Designing a minibinder against a Campylobacterota periplasmic protein

Our target was a periplasmic protein from Campylobacterota, or possibly a single domain of that protein. Its binding site brought together helices, strands and loops, including the very end of the chain.

The target sequence: MRVLILLFTLLSFLSSENYTFLVQPYSKEVELEAKIIAEIATASLHGKIKLFIPHMSEMEEKVYSKYFTLSSKCETSNFVFVNKAVEKESLCDNTNRLFFTNNYRKLLSDEKYFGALFWNKSRPNIVFIQKRLEIKAIELPKTFDQFVENF

The starting design, a helical minibinder of 93 residues: SKKLLKFLEKALRRLRKAYRKAKKAGTLQDGLDLVFRTFIDLRDEADSAAQRKVVREFYLAFARKLRRYAATGDDSDGDVLAAYRKLLREALA

Co-folded model of the target and the binder:
Amino acid sequence: MRVLILLFTLLSFLSSENYTFLVQPYSKEVELEAKIIAEIATASLHGKIKLFIPHMSEMEEKVYSKYFTLSSKCETSNFVFVNKAVEKESLCDNTNRLFFTNNYRKLLSDEKYFGALFWNKSRPNIVFIQKRLEIKAIELPKTFDQFVENF
Amino acid sequence: SKKLLKFLEKALRRLRKAYRKAKKAGTLQDGLDLVFRTFIDLRDEADSAAQRKVVREFYLAFARKLRRYAATGDDSDGDVLAAYRKLLREALA
């Protein structure tokens, strides 16, 4: 196998989005995701938000630090965002904090997540679970009503 | 109204098609994903609270149907027909 052919194929795949790093493209999706999650977090909590992102990438740190005070530990956070790339997580309890994800399978299978943001056909979609909002005493603005489901 | 009735029948048709594909998926979770993504597509097309309720009620009915089918082989339409009758009654009132 020729290294030049592999590198050329990889550059072609990435040329529309990024320059040199390879793991998670710096994209409009991640920027918009962070903005929407910031709106959700602001609507969901009173006071200052301290965001923990397990296995946070450098690009996530750069983008999310624009909107959040980042916590280095789950235990000192009040809002946790679990990226869909994270398959296994060992996290602190959810008694004094809120859990959000961009993986709808986690939302549907794990009751600690009160909501999720995910992409479908290049559009952001939001789902909140009503019972979980009630358990956490979260009162969302009316503008979010269309995303609340009672599964 | 006429618009709601058209949307109701579109939602039923689309979710029934997704359910048929979901029965053939390699795992229950893959089948449930097909039904869920169809629900999201329809919710994005909905333009009222009434239309969103239609999509949600049919989604729940087909998800229950798929789980029952996977567990027992029972492919009966009871939950779907109940949802249809309820939603149709509300749309015509």
């Amino acid at each position: 196998m020729r290294v030049l052919i592999l590198l050329f194929t990889l550059l072609s795949f990435l040329s529309s989005e990024n320059y040199t790093f390879l793991v998670q493209p710096y994209s409009k999706e991640v920027e918009l995701e962070a903005k929407i999650i910031a709106e959700i977090a602001t609507a969901s909590l009173h006071g200052k938000i301290k965001l923990f992102i397990p296995h946070m990438s450098e690009m996530e740190e750069k983008v999310y630090s624009k909107y959040f005070t980042l916590s280095s530990k789950c235990e000192t956070s009040n809002f946790v965002f679990v990226n869909k790339a994270v398959e296994k997580e060992s996290l602190c309890d959810n008694t004094n904090r809120l859990f959000f994800t961009n993986n709808y399978r986690k939302l549907l299978s794990d009751e600690k997540y009160f909501g999720a943001l995910f992409w479908n056909k290049s559009r952001p979609n939001i789902v909140f679970i009503q019972k979980r909002l009630e358990i956490k005493a979260i009162e969302l603005p009316k503008t979010f009503d269309q995303f609340v489901e009672n599964f | 109204s006429k618009k709601l009735l058209k949307f109701l029948e579109k939602a039923l048709r689309r979710l029934r098609k997704a359910y048929r594909k979901a029965k053939k998926a390699g795992t229950l979770q893959d089948g449930l994903d097909l039904v869920f993504r169809t629900f999201i597509d329809l919710r994005d097309e909905a333009d009222s609270a009434a239309q969103r309720k239609v999509v949600r009620e049919f989604y729940l009915a087909f998800a229950r149907k798929l789980r029952r089918y996977a567990a027992t082989g029972d492919d009966s339409d009871g939950d779907v027909l109940a949802a249809y009758r309820k939603l149709l009654r509300e749309a015509l009132a």

All the structures and binding effects described here were predicted by a model, and none should be taken as an experimental result.

Let me walk you around the site. The target's helices supplied Y104, R105, L108, Q146 and F147, its strands supplied F118, N120, R123, N125, I126 and V127, and its loops added K121 and the tail from V148 to F151. Every residue I mention with a number above 100 belongs to the target, and all the others belong to the binder.

The binder met this surface mainly with its second helix, while its third helix lay against the target's tail. Each new design was made from the best one so far, which I will call the baseline, and was compared with it.

The first design combined D30→G in the second helix with R56→F in the third. Predicted binding was far weaker. D30 had formed a salt bridge with the target's R105, and R56 with its E149. Neither new residue carried a charge, and glycine also tends to loosen a helix. The model could not place this design reliably, so its new contacts were unknown, and the loss could not be assigned to either replacement alone.

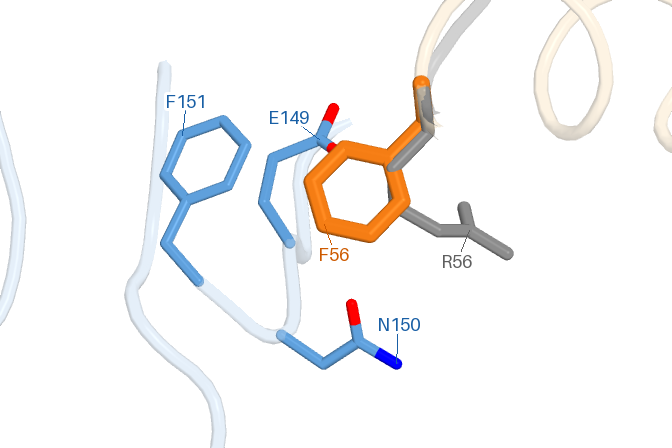
R56→F, laid onto the earlier design's pose, with the old side chain in gray, the new one in orange and target residues E149, N150 and F151 in blue. Only one of the repeated predictions is pictured each time, with dashes for its possible hydrogen bonds; the discussion ignores those that don't recur across predictions.

Next came F36→H, in the middle of the second helix, and it was computed to be highly unfavorable. The phenylalanine had nestled against the target's Y104, L108 and F118. With histidine there was no trustworthy model of the complex, but a reasonable inference is that a smaller, more polar ring was a poor partner for that hydrophobic patch.

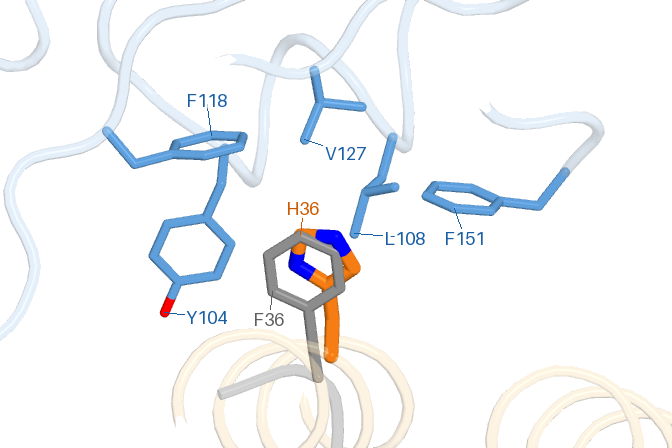
F36→H, with target residues Y104, L108, F118, V127 and F151.

A design carrying F39→K and R43→V, both in the second helix, came out far behind in the prediction. F39 had rested against E149 and F151 in the target's tail. R43 had hydrogen-bonded to the backbone of I126 and paired with the charge of E149. Again the binder's position was too uncertain to read contacts from. Valine could make neither of arginine's polar interactions and lysine lacked the aromatic face, so either replacement, or both, may have been responsible.

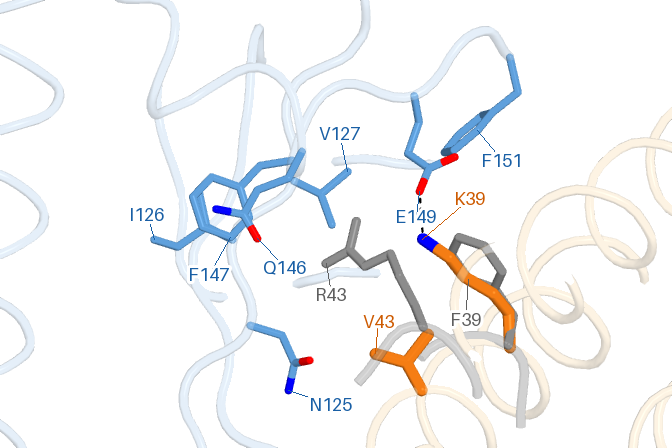
R43→V and F39→K, with target residues including I126, F147, E149 and F151.

With R37→L, also in the second helix, predicted binding became far stronger. The arginine had leaned on the target's Y104 and hydrogen-bonded to both Y104 and N120. Leucine kept only the packing against Y104, and the binder's I40 lost touch with N120 as well. Why might giving up hydrogen bonds help? Perhaps they had never repaid the cost of pulling a charged group out of water, whereas leucine could cover the tyrosine ring without that cost. This design became the baseline.

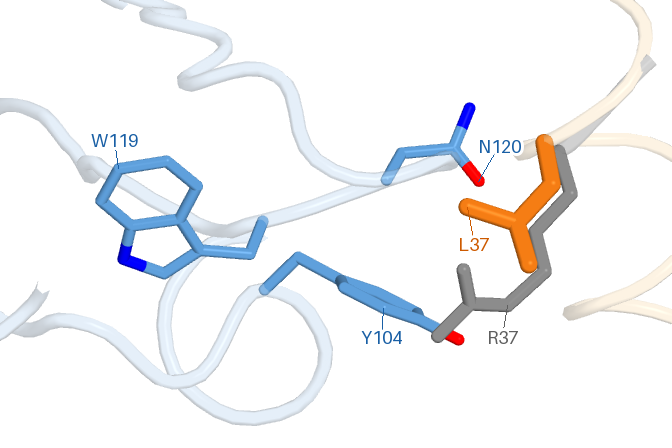
R37→L, with target residues Y104, W119 and N120.

The pairing of I40→T in the second helix with L60→N in the third was computed to be strongly unfavorable. I40 had packed against the target's F118 and N125, while threonine kept F118 and hydrogen-bonded to N120. At position 60, contact with F151 gave way to a hydrogen bond with N150. Elsewhere, the binder's D33 gained packing against R105 and its F36 against F151, but its D44 lost a salt bridge that it made with R123 in the baseline. The new polar contacts apparently did not make up for what was lost, though each replacement's share remained unknown.

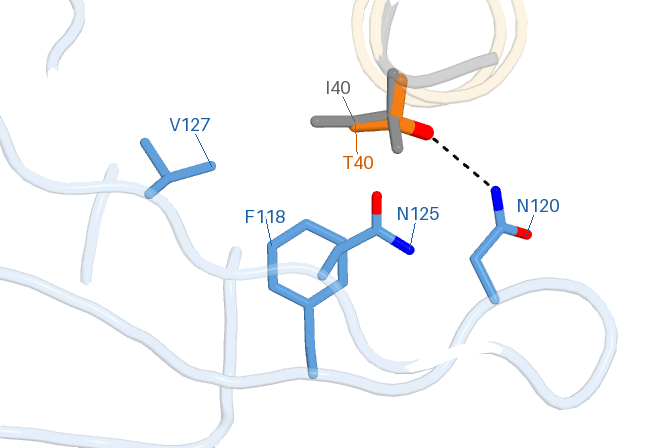
I40→T, with target residues F118, N120, N125 and V127.

Y59→F, which removed just a hydroxyl group from the third helix, came out behind in the prediction. Either ring lay against the target's F151. Farther away, the binder's R52 lost contact with Q146, while D33 gained packing against R105. The contacts at position 59 itself did not explain the preference for tyrosine.

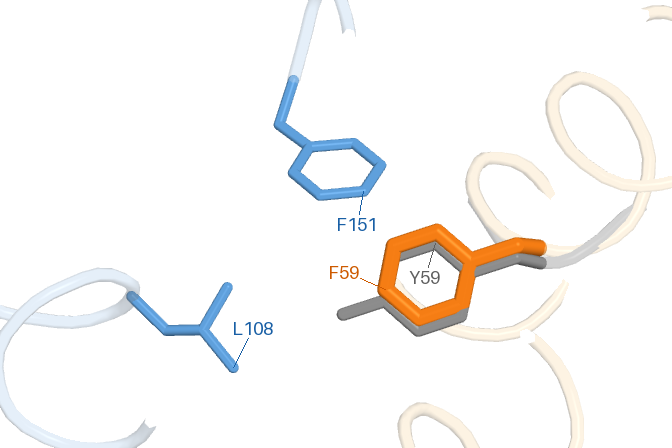
Y59→F, with target residues L108 and F151.

When F39→E was combined with L60→V, predicted binding was weaker. Where phenylalanine had packed against the target's E149 and F151, glutamate put a negative charge beside the negative E149. The shorter valine only grazed F151. Charge repulsion and thinner packing were both plausible causes, and the new contacts of the binder's R56, packing against E149 and hydrogen-bonding to N150, evidently did not compensate.

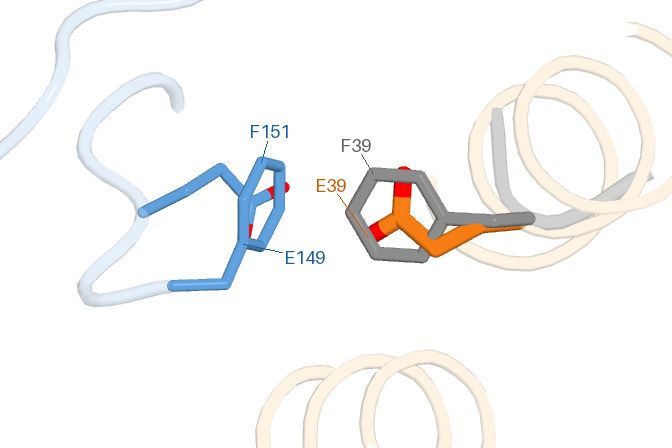
F39→E, with target residues E149 and F151.

Back in the second helix, D41→N left predicted binding about where it was. The aspartate had hydrogen-bonded to the target's N120, packed against K121 and formed a salt bridge with that lysine. Asparagine kept everything except the salt bridge, which suggested that the charge contributed little here. The baseline retained D41.

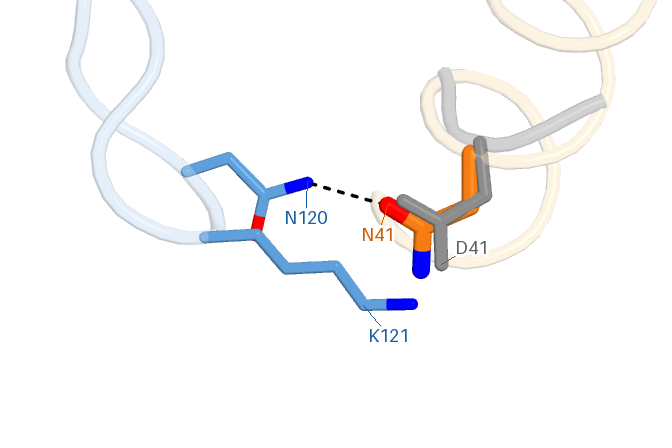
D41→N, with target residues N120 and K121.

The design with D30→T came out roughly level in the prediction and was not carried forward. The salt bridge to the target's R105 disappeared, and threonine made no lasting contact in its place. That bridge seemed dispensable, perhaps because the binder's D33 also paired with R105. Looking back, the large loss in the first design more likely came from R56→F, from glycine's effect on the helix, or from both.

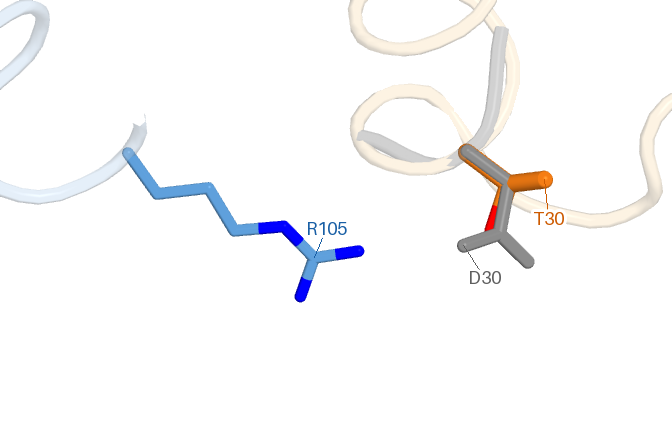
D30→T, with target residue R105.

Then L60→I was made together with L88→R, in the fourth helix, and the combination was computed to be favorable. Isoleucine sat against the target's F151 as leucine had, neither residue at position 88 engaged the target consistently, and the binder's R52 lost its contact with Q146. These contacts offered no clear explanation, and neither replacement could be credited alone. Both entered the baseline, joining L37.

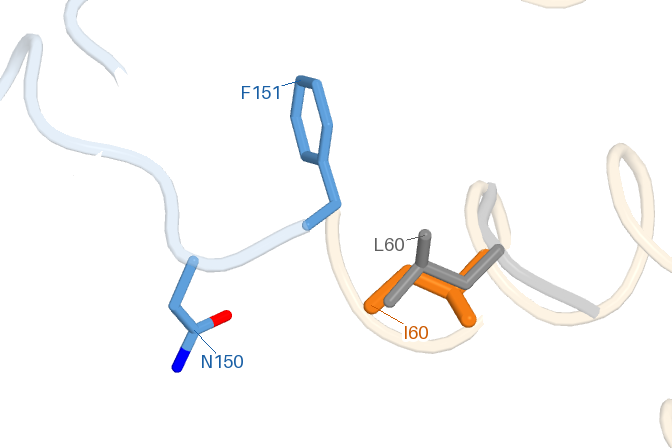
L60→I, with target residues N150 and F151.

D44→N, toward the end of the second helix, came out ahead in the prediction. The aspartate had formed a salt bridge with the target's R123. Asparagine instead packed against R123 and hydrogen-bonded to N125, while the binder's L37 picked up contact with N120 and R52 returned to Q146. A neutral amide can both donate and accept hydrogen bonds and is easier to bury than a carboxylate, which may be why it suited these strand residues. N44 was carried forward into the new baseline.

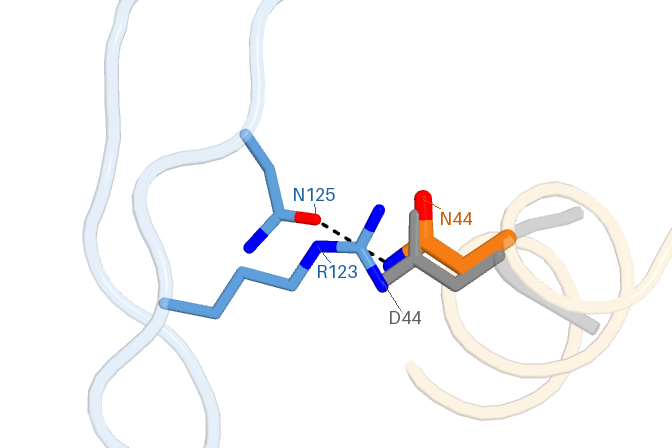
D44→N, with target residues R123 and N125.

Predicted binding hardly changed with I60→K. Like isoleucine, lysine packed against the target's F151, and it added a hydrogen bond to N150. Its long hydrocarbon stem presumably stood in for the hydrophobic side chain, with the polar tip bringing no net gain. The baseline kept I60.

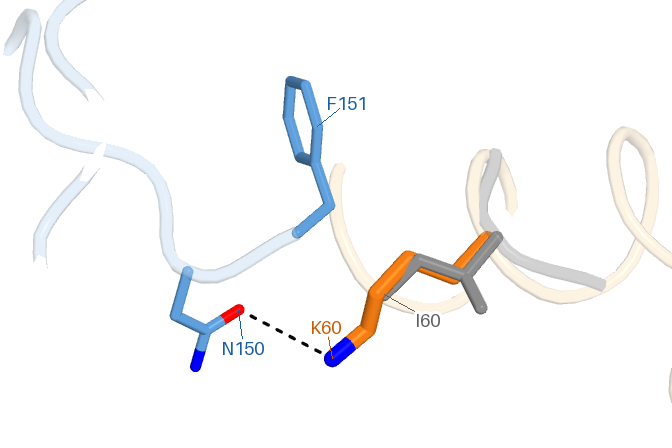
I60→K, with target residues N150 and F151.

The replacement D41→L was computed to be unfavorable. Leucine still lay against the target's K121, but both the salt bridge and the hydrogen bond to N120 were gone. Recall that asparagine had given up the salt bridge at no apparent cost. Together, these designs pointed to the hydrogen bond, or at least a polar group facing N120, as the useful feature at position 41.

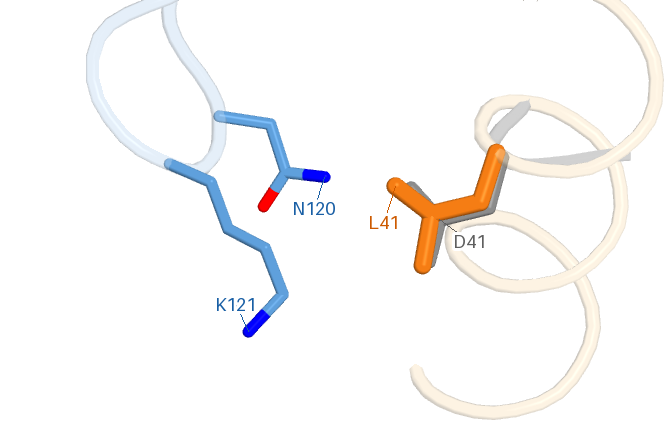
D41→L, with target residues N120 and K121.

In the third helix, V55→A was computed to be about neutral. Neither valine nor alanine stayed in contact with the target, so trimming this side chain probably left the interface undisturbed. The baseline remained as it was.

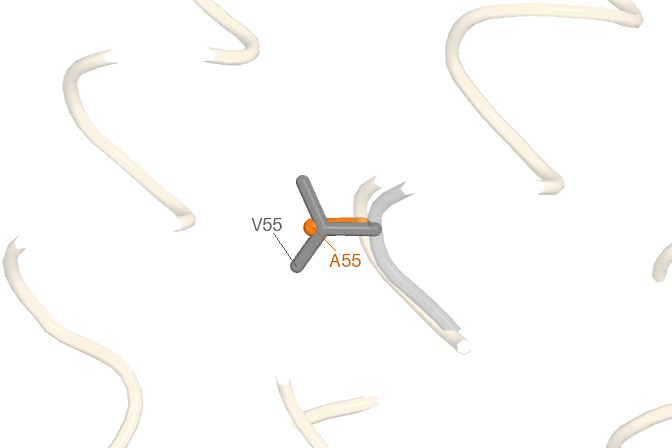
V55→A, with no target residue near enough to be drawn.

With F36→L, predicted binding was weaker. Leucine still reached the target's Y104 and L108 but lacked phenylalanine's contact with F118. Taken with the earlier histidine design, this suggested that neither a ring nor hydrophobicity was enough by itself, and that the patch called for a large nonpolar side chain able to span it.

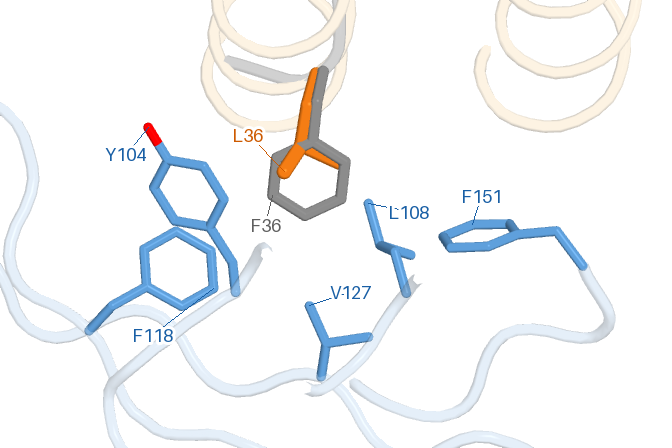
F36→L, with target residues Y104, L108, F118, V127 and F151.

The best design overall therefore carried R37→L, D44→N, L60→I and L88→R. Its predicted binding was far stronger than that of the starting design, and its interface was modelled with confidence.

Its sequence: SKKLLKFLEKALRRLRKAYRKAKKAGTLQDGLDLVFLTFIDLRNEADSAAQRKVVREFYIAFARKLRRYAATGDDSDGDVLAAYRKLRREALA

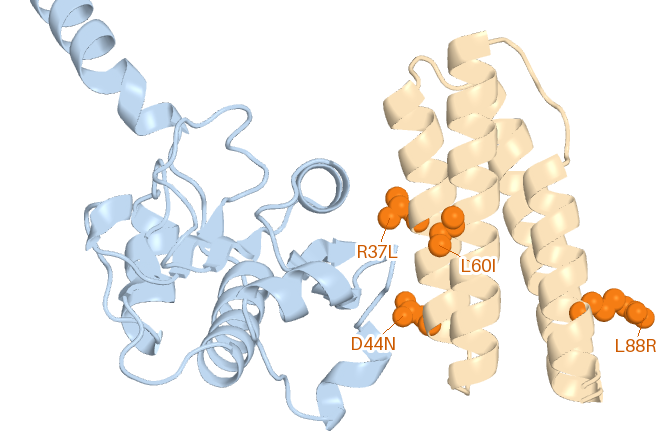
The whole final complex, with the target in pale blue, the binder in pale orange and the side chains that differ from the start as orange spheres.

So what did this target want from a binder? The predictions favored a hydrophobic center on the second helix, with phenylalanine at 36 spanning the target's Y104, L108 and F118, and leucine rather than arginine at 37 against Y104. Beside that center they favored hydrogen-bonding side chains: aspartate or asparagine at 41 for N120, and asparagine at 44 for N125. Against the target's F151 they preferred tyrosine to phenylalanine at 59 and accepted either isoleucine or lysine at 60, both able to pack against its ring.

The predictions also supported keeping F39 and I40 for packing, R43 for the I126 backbone and E149, and R56 for E149, although these binder positions were only ever changed in paired replacements. What they disfavored was a smaller or more polar residue at 36, a nonpolar one at 41 and, less certainly, a negative charge next to E149. The salt bridges from positions 30, 41 and 44 could each be given up without a predicted penalty, so at those positions an opposite charge on the target was not reason enough to choose a charged side chain.